Q: What are the target and the starting design?

A: The target is ribosomal protein S6 from Saccharomycetales: MLYEIVGIARAVGKETATKETIEVLKTIGKQIIDNRGVVRDIKSWGIRPLPKIMKKHGDSYLYGSFFYLKFDASPGVQSEISRILRVDRRMIRSTVVKLGGESLKNTM

The binder is a nanobody, numbered sequentially along its chain: QVQLQESGGGLVQAGGSLRLSCAASGRTSSVNAMGWFRQAPGKEREFVAAIRRSDGSTNYADSVKGRFTISRDNAKNTVYLQMNSLKPEDTAVYYCAAGFIFAGEPIPLYWGQGTQVTVSS

In silico complex, binder last:
């Protein structure tokens, strides 16, 4: 099945703001590929101000590193990806959409 | 799973040229970028160049721009690094990597075993 994720990772440091985002993407990208999935597209939408202060994992954030991921996977693999993103302390928010259908859920 | 095999390393005089090759096998369609990193003794592995499978677009480290060229033979699942105007500072073990590119930065998921490049003055 084909899914899209829009994620917001915390932006740590000005010159290296995407480093943690890359580590998150490495983790979930390898999870997808090792479980017979396919990563279709990965895009950065940049470091952006959040529409309001967002609190997550005991910290407050004014900015986030926005990323987009399009992938094919089983529903079980998608559920595990959503769980990984929900518990990862580097993640502020993530949203998963099943393409050709309804949103599966907002994981934050 | 993607397996990567480098070749083409060796000893060359400063100002010379080498061409590295990296053959990919396995689930090669599961990644959308391949590229090269290098690691000099006592230093961390650093990015050199990458190429996307989808559109052939390339990214280079500033230290190699204008001297190195990455290219791809999609029919052979092979990526090449043409290294011209070599300097002693280019001496390193060169690793092929496969994965993705994000914000101009590589996301390397799979690695080869490396090939030594030595540039003598």
């Amino acid at each position: 099945m084909l899914y899209e994720i829009v994620g917001i990772a915390r932006a740590v440091g000005k010159e290296t703001a995407t480093k943690e985002t890359i580590e998150v993407l490495k983790t979930i990208g390898k999870q997808i590929i090792d479980n017979r999935g396919v990563v279709r597209d990965i895009k950065s939408w940049g470091i952006r101000p959040l529409p309001k202060i967002m609190k997550k994992h005991g910290d407050s954030y004014l900015y986030g590193s926005f990323f987009y991921l399009k992938f094919d996977a089983s529903p079980g693999v998608q559920s595990e990806i959503s769980r990984i993103l929900r518990v990862d302390r580097r993640m502020i928010r993530s949203t998963v959409v099943k393409l050709g259908g309804e949103s599966l859920k907002n994981t934050m | 799973q993607v397996q990567l095999q480098e070749s083409g390393g060796g000893l060359v005089q400063a100002g010379g040229s080498l061409r590295l090759s990296c053959a990919a096998s396995g689930r090669t369609s599961s990644v959308n970028a391949m590229g090269w990193f290098r690691q000099a003794p006592g230093k961390e592995r650093e990015f050199v160049a990458a190429i996307r499978r989808s559109d052939g677009s390339t990214n280079y480290a500033d230290s190699v721009k204008g001297r190195f060229t990455i290219s791809r033979d999609n029919a052979k699942n092979t990526v090449y690094l043409q290294m011209n105007s070599l300097k002693p500072e280019d001496t390193a073990v060169y690793y092929c990597a496969a994965g993705f590119i994000f914000a101009g930065e590589p996301i390397p998921l799979y690695w080869g075993q490396g090939t030594q490049v030595t540039v003598s003055s």

All structures and outcomes here are computed, not measured.

Q: How does the nanobody sit?

A: Mostly through CDR3, across a target helix and the neighbouring strand. Its Phe102 nestles among the target's Thr21, Ile22, Leu25, Ile42, Lys43, Ser44 and Phe67, and its Phe100 lies against Ile33, Val39 and Ile42. Binder residues Glu105 and Ile107 through Tyr110 follow the helix. In CDR1, Ser30 touches target Ile33, and Arg27 hydrogen-bonds to the backbone of Ile33 and Gly37.

Q: Does Phe102Tyr+Pro108Lys cost us anything in binding?

A: Yes, predicted binding drops sharply, and no reliable pose emerges. Tyrosine brings a hydroxyl to Phe102's largely greasy pocket, while lysine puts a positive charge where Pro108 meets target Lys26. Either could be responsible.

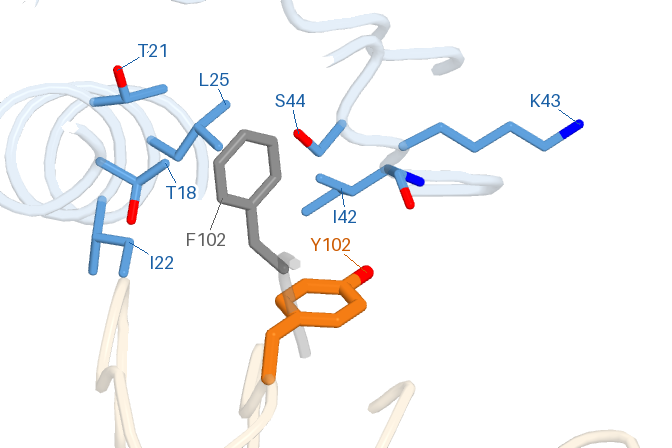
Phe102Tyr overlaid on the earlier pose near target Leu25 and Ile42, with the old side chain gray, the new orange and target residues blue. The close-ups each come from a single predicted structure, whose polar contacts are dashed; the text counts only contacts that most of the models share.

Q: Would Phe100Thr bind less well than the starting design?

A: Yes, far less well, with no dependable pose predicted. Threonine is probably too small and polar to cover the target's Ile33, Val39 and Ile42 as the ring does.

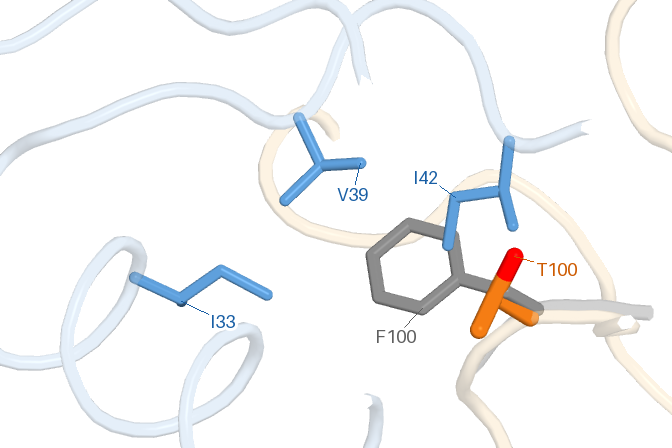
Phe100Thr overlaid on the earlier pose, with target Ile33, Val39 and Ile42.

Q: If we make Phe102Arg, do we lose affinity?

A: Yes, predicted affinity falls steeply, and the placement becomes uncertain. Burying a charge among target Ile22, Leu25, Ile42 and Phe67 likely costs much more than burying phenylalanine.

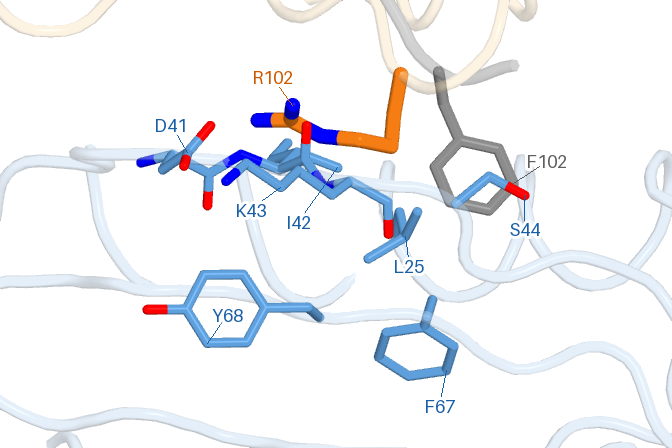
Phe102Arg overlaid on the earlier pose, near target Leu25, Ile42 and Phe67.

Q: Does Ser30Ile render the binder less effective?

A: No, it is predicted to be more effective, and becomes the best design so far. Serine touches target Ile33, whereas isoleucine brushes Val38, Val39 and Arg40 on the strand. The binder's Arg27 gives up its backbone hydrogen bonds, but Phe100 gains target Arg40 and Asp41, and Ile107 gains Ile42. The benefit may come from this closer seating on the strand, since isoleucine's own contact is light.

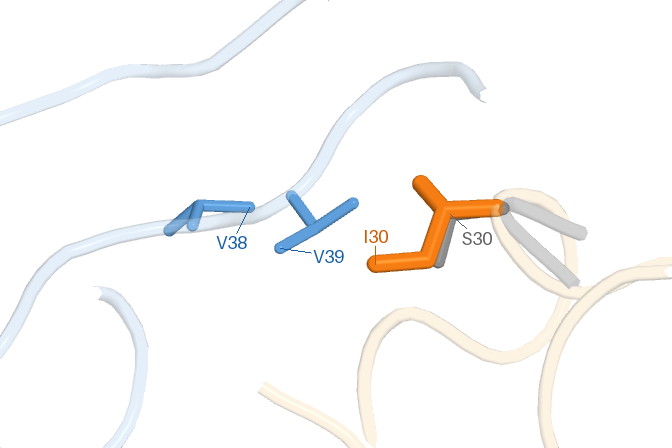
Ser30Ile beside target Val38 and Val39, with the old binder overlaid on the new pose.

Q: What does Ile30Val+Phe102Met+Glu105Tyr+Leu109Ala do to the strength of the complex?

A: It greatly weakens the modelled complex, leaving no trustworthy pose. The mutant loses the pocket's aromatic ring, shortens Ile30, adds bulk beside target Ile22, and trims the leucine covering target Gly29, Ile33 and Val39. Lost packing is plausible, but no one swap can be blamed.

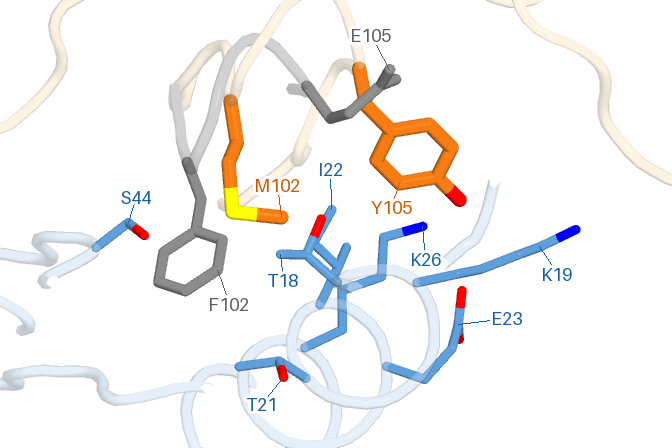
Phe102Met and Glu105Tyr overlaid on the earlier pose, near target Thr18, Thr21 and Ile22.

Q: Is Phe102Leu+Pro108Ala likely to be harmful?

A: Yes, likely very harmful, with no convincing pose. Leucine is hydrophobic but may not fill the pocket as a flat ring does. Pro108 only grazes target Lys26 in this design, though replacing it could loosen CDR3.

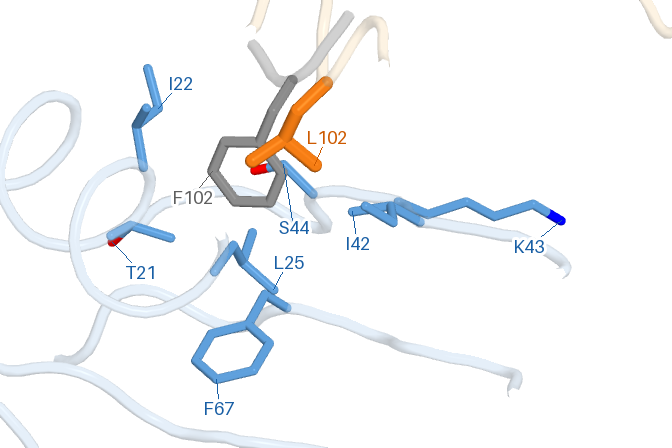
Phe102Leu with target Ile22, Leu25, Ile42 and Phe67.

Q: Does Ile30Arg+Ile107Leu cost us binding?

A: Yes, a great deal in the prediction, which finds no firm pose. Arginine at binder position 30 could repel target Arg40, while leucine reshapes the contact with target Ile22, Leu25 and Ile42. The charge is the more drastic change, but this mutant cannot separate the two.

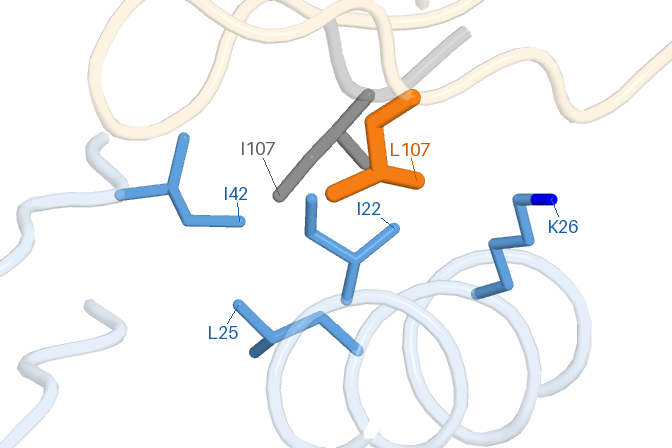
Ile107Leu with target Ile22, Leu25, Lys26 and Ile42.

Q: Would Glu105Gln bind less well than the best design so far?

A: No, it is expected to bind about as well, and is not carried forward. Glutamine rests on target Ile22 just as glutamate does, suggesting that the negative charge contributes little.

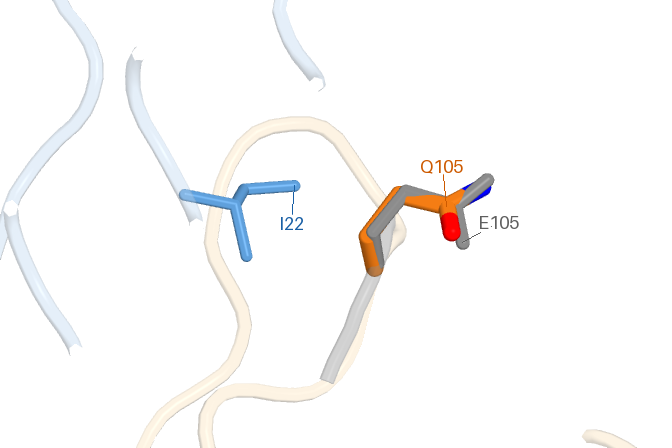
Glu105Gln beside target Ile22.

Q: If we make Glu105Arg+Pro106Leu, do we lose affinity?

A: No, we gain predicted affinity, and both swaps join the best design so far. Arginine still lies on target Ile22. Proline skims Ile22 and Lys26, while leucine makes no lasting contact. The binder's framework Gln1 acquires a hydrogen bond to the backbone of target Gly37. The loop may settle differently, but the local contacts don't explain the gain.

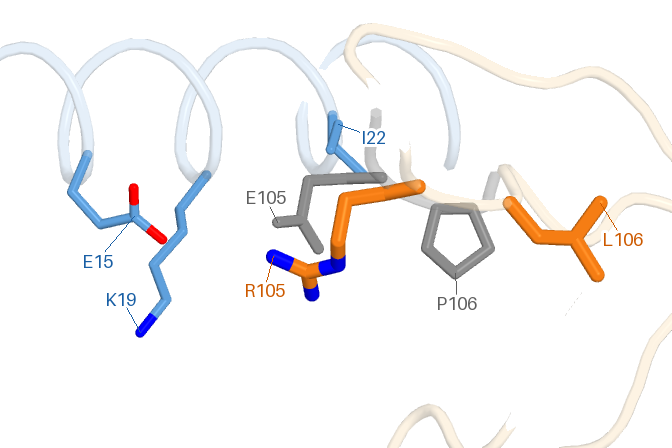
Glu105Arg and Pro106Leu near target Glu15, Lys19 and Ile22.

Q: Does Phe102Tyr+Ile107Met render the binder less effective?

A: Yes, far less effective in the prediction, and it docks differently. Tyr102 now meets target Ile8, Pro51, Met54, Phe66 and Arg93, and Met107 meets Pro51. The original residues both grip target Ile22, Leu25 and Ile42, so changing them together may undo the fit to that patch.

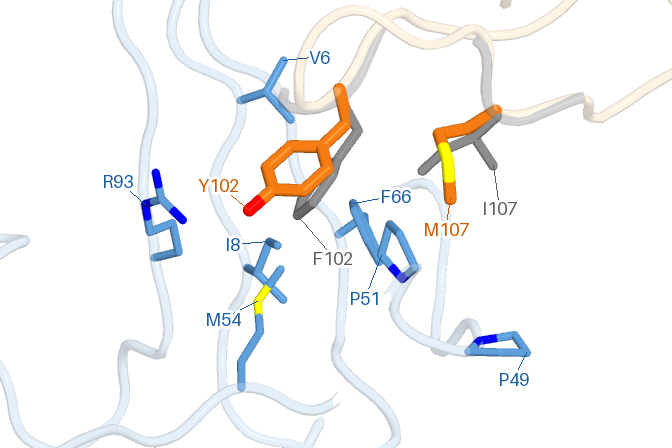
Phe102Tyr and Ile107Met near target Ile8, Pro51 and Phe66, with the old binder overlaid on the new pose.

Q: What does Arg27His+Ile30Leu+Phe100Val+Phe102Glu do to the complex?

A: It weakens the computed complex severely, and no clear pose remains. Histidine might ease the repulsion between binder Arg27 and target Arg40, and leucine alters the contact with target Val38. But both phenylalanines go, and a charge enters the hydrophobic pocket, which probably outweighs any relief.

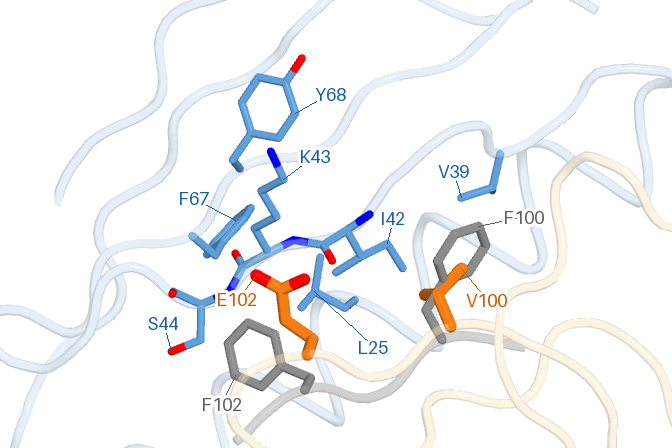
Phe102Glu and Phe100Val overlaid on the earlier pose, near target Leu25, Val39, Ile42 and Phe67.

Q: Is Ile101Phe+Pro108Gln likely to be harmful?

A: Yes, likely harmful, though the binder keeps a pose. Phe101 only grazes target Ile42, as isoleucine does, so its bulk adds little contact. Gln108 touches target Lys26 more lightly than proline, and the binder's Gln1 loses its hydrogen bond. Losing proline's rigidity may contribute.

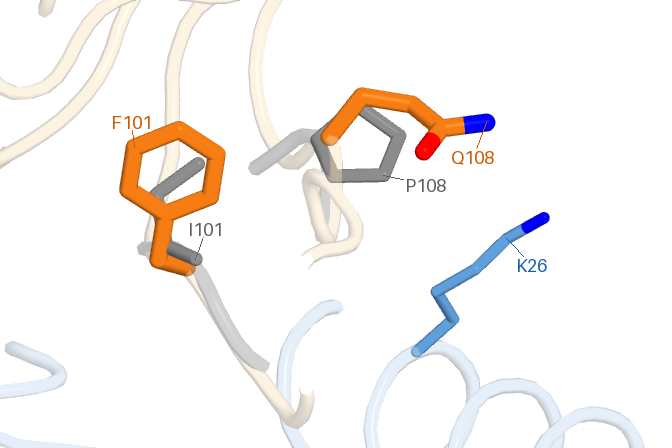
Pro108Gln and Ile101Phe, with target Lys26.

Q: Does Tyr110Ser cost us anything?

A: Yes, predicted binding suffers heavily, with no reliable placement. Tyrosine's ring covers target Ile33, and serine is presumably too short to do so.

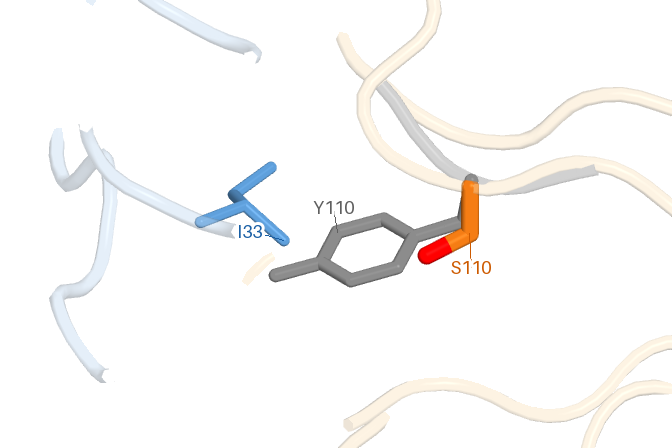
Tyr110Ser overlaid on the earlier pose, beside target Ile33.

Q: Would Ile30Glu bind less well?

A: Yes, it is predicted to bind far less well, without a settled pose. Isoleucine now rests against target Val38. Although target Arg40 is nearby, a carboxylate seems a poor substitute for that nonpolar contact.

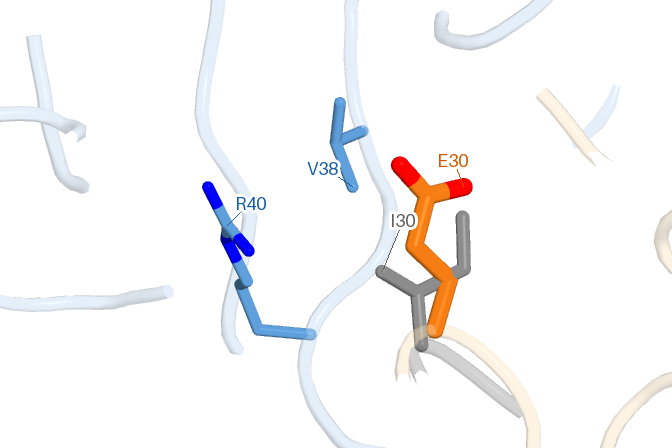
Ile30Glu overlaid on the earlier pose, near target Val38 and Arg40.

Q: If we make Phe100Arg, do we lose affinity?

A: Yes, predicted affinity plunges, and the pose is uncertain. Phe100 lies along the target strand from Val39 to Ile42. Arginine could in principle pair with Asp41, but it brings charge close to Arg40 and hydrophobic side chains. As with threonine, losing the nonpolar ring appears costly.

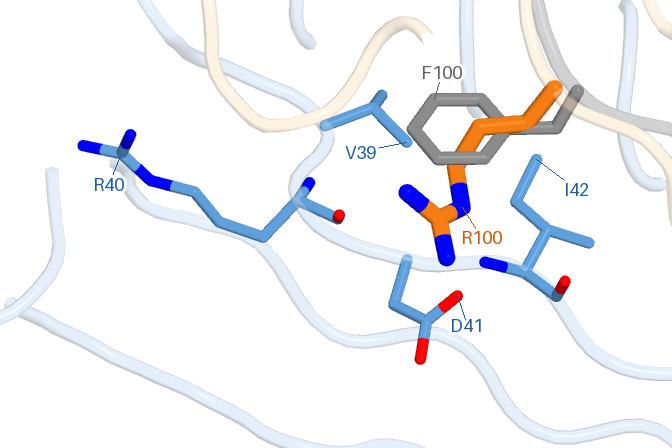
Phe100Arg overlaid on the earlier pose, along target Val39, Arg40, Asp41 and Ile42.

Q: Does Thr28Ile+Ser29Phe+Arg105Asp+Ile107Leu render the binder less effective?

A: No, it is predicted to be more effective, and all these swaps enter the best design so far. Binder positions 28 and 29 make no steady target contact before or after. Asp105 touches target Ile22 more lightly than arginine, Leu107 keeps isoleucine's partners, and the binder's Ala103 now reaches target Thr18. No single swap can take the credit. Leucine evidently fits here, which points toward arginine as the problem in Ile30Arg+Ile107Leu.

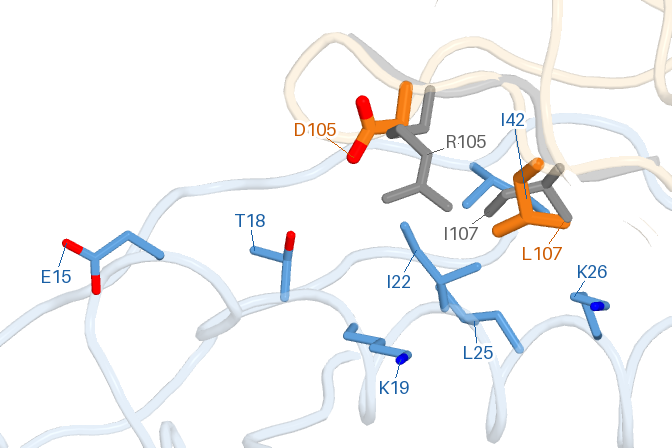
Ile107Leu and Arg105Asp near target Thr18, Ile22, Leu25 and Ile42.

Q: What does Tyr110His do to the strength of the complex?

A: It greatly weakens the predicted complex. Histidine still touches target Ile33, but the binder's Leu107 loses Ile22. A smaller, more polar ring may support the loop less well, although the contacts hardly explain so large a drop.

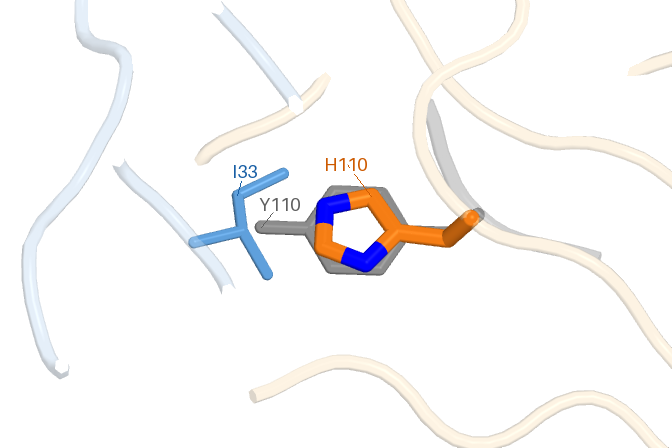
Tyr110His beside target Ile33.

Q: Which design is best overall?

A: The one carrying Thr28Ile+Ser29Phe+Ser30Ile+Glu105Asp+Pro106Leu+Ile107Leu relative to the start. It is predicted to bind far better than the starting design, with a confidently modelled interface.

Its sequence is: QVQLQESGGGLVQAGGSLRLSCAASGRIFIVNAMGWFRQAPGKEREFVAAIRRSDGSTNYADSVKGRFTISRDNAKNTVYLQMNSLKPEDTAVYYCAAGFIFAGDLLPLYWGQGTQVTVSS

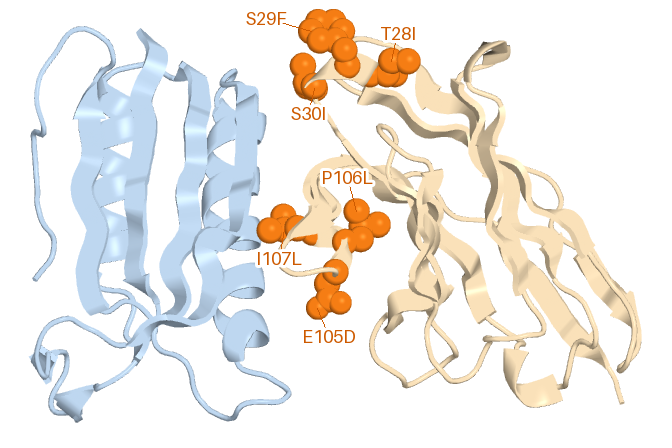
The final complex, with the target pale blue, the binder pale orange and side chains that differ from the start as orange spheres.

Q: What does this target want from a binder?

A: The predictions favor hydrophobic cover across its helix and neighbouring strand. They favor phenylalanine at binder position 102, in the pocket around target Ile22, Leu25, Ile42 and Phe67, and another at 100, along target Val39 to Ile42. Tyr110 suits target Ile33, Ile30 suits Val38, and leucine or isoleucine at 107 bridges helix and strand. Pro108 and Leu109 seem worth keeping, though they change only alongside other swaps. Position 105 is more forgiving, accepting acidic, neutral or basic side chains.

The predictions argue against charge at binder positions 30, 100 and 102, and against smaller, more polar replacements for the rings at 100 and 110. Every mutant that alters Phe102 fares far worse, even with tyrosine, leucine or methionine, although those all come with other swaps.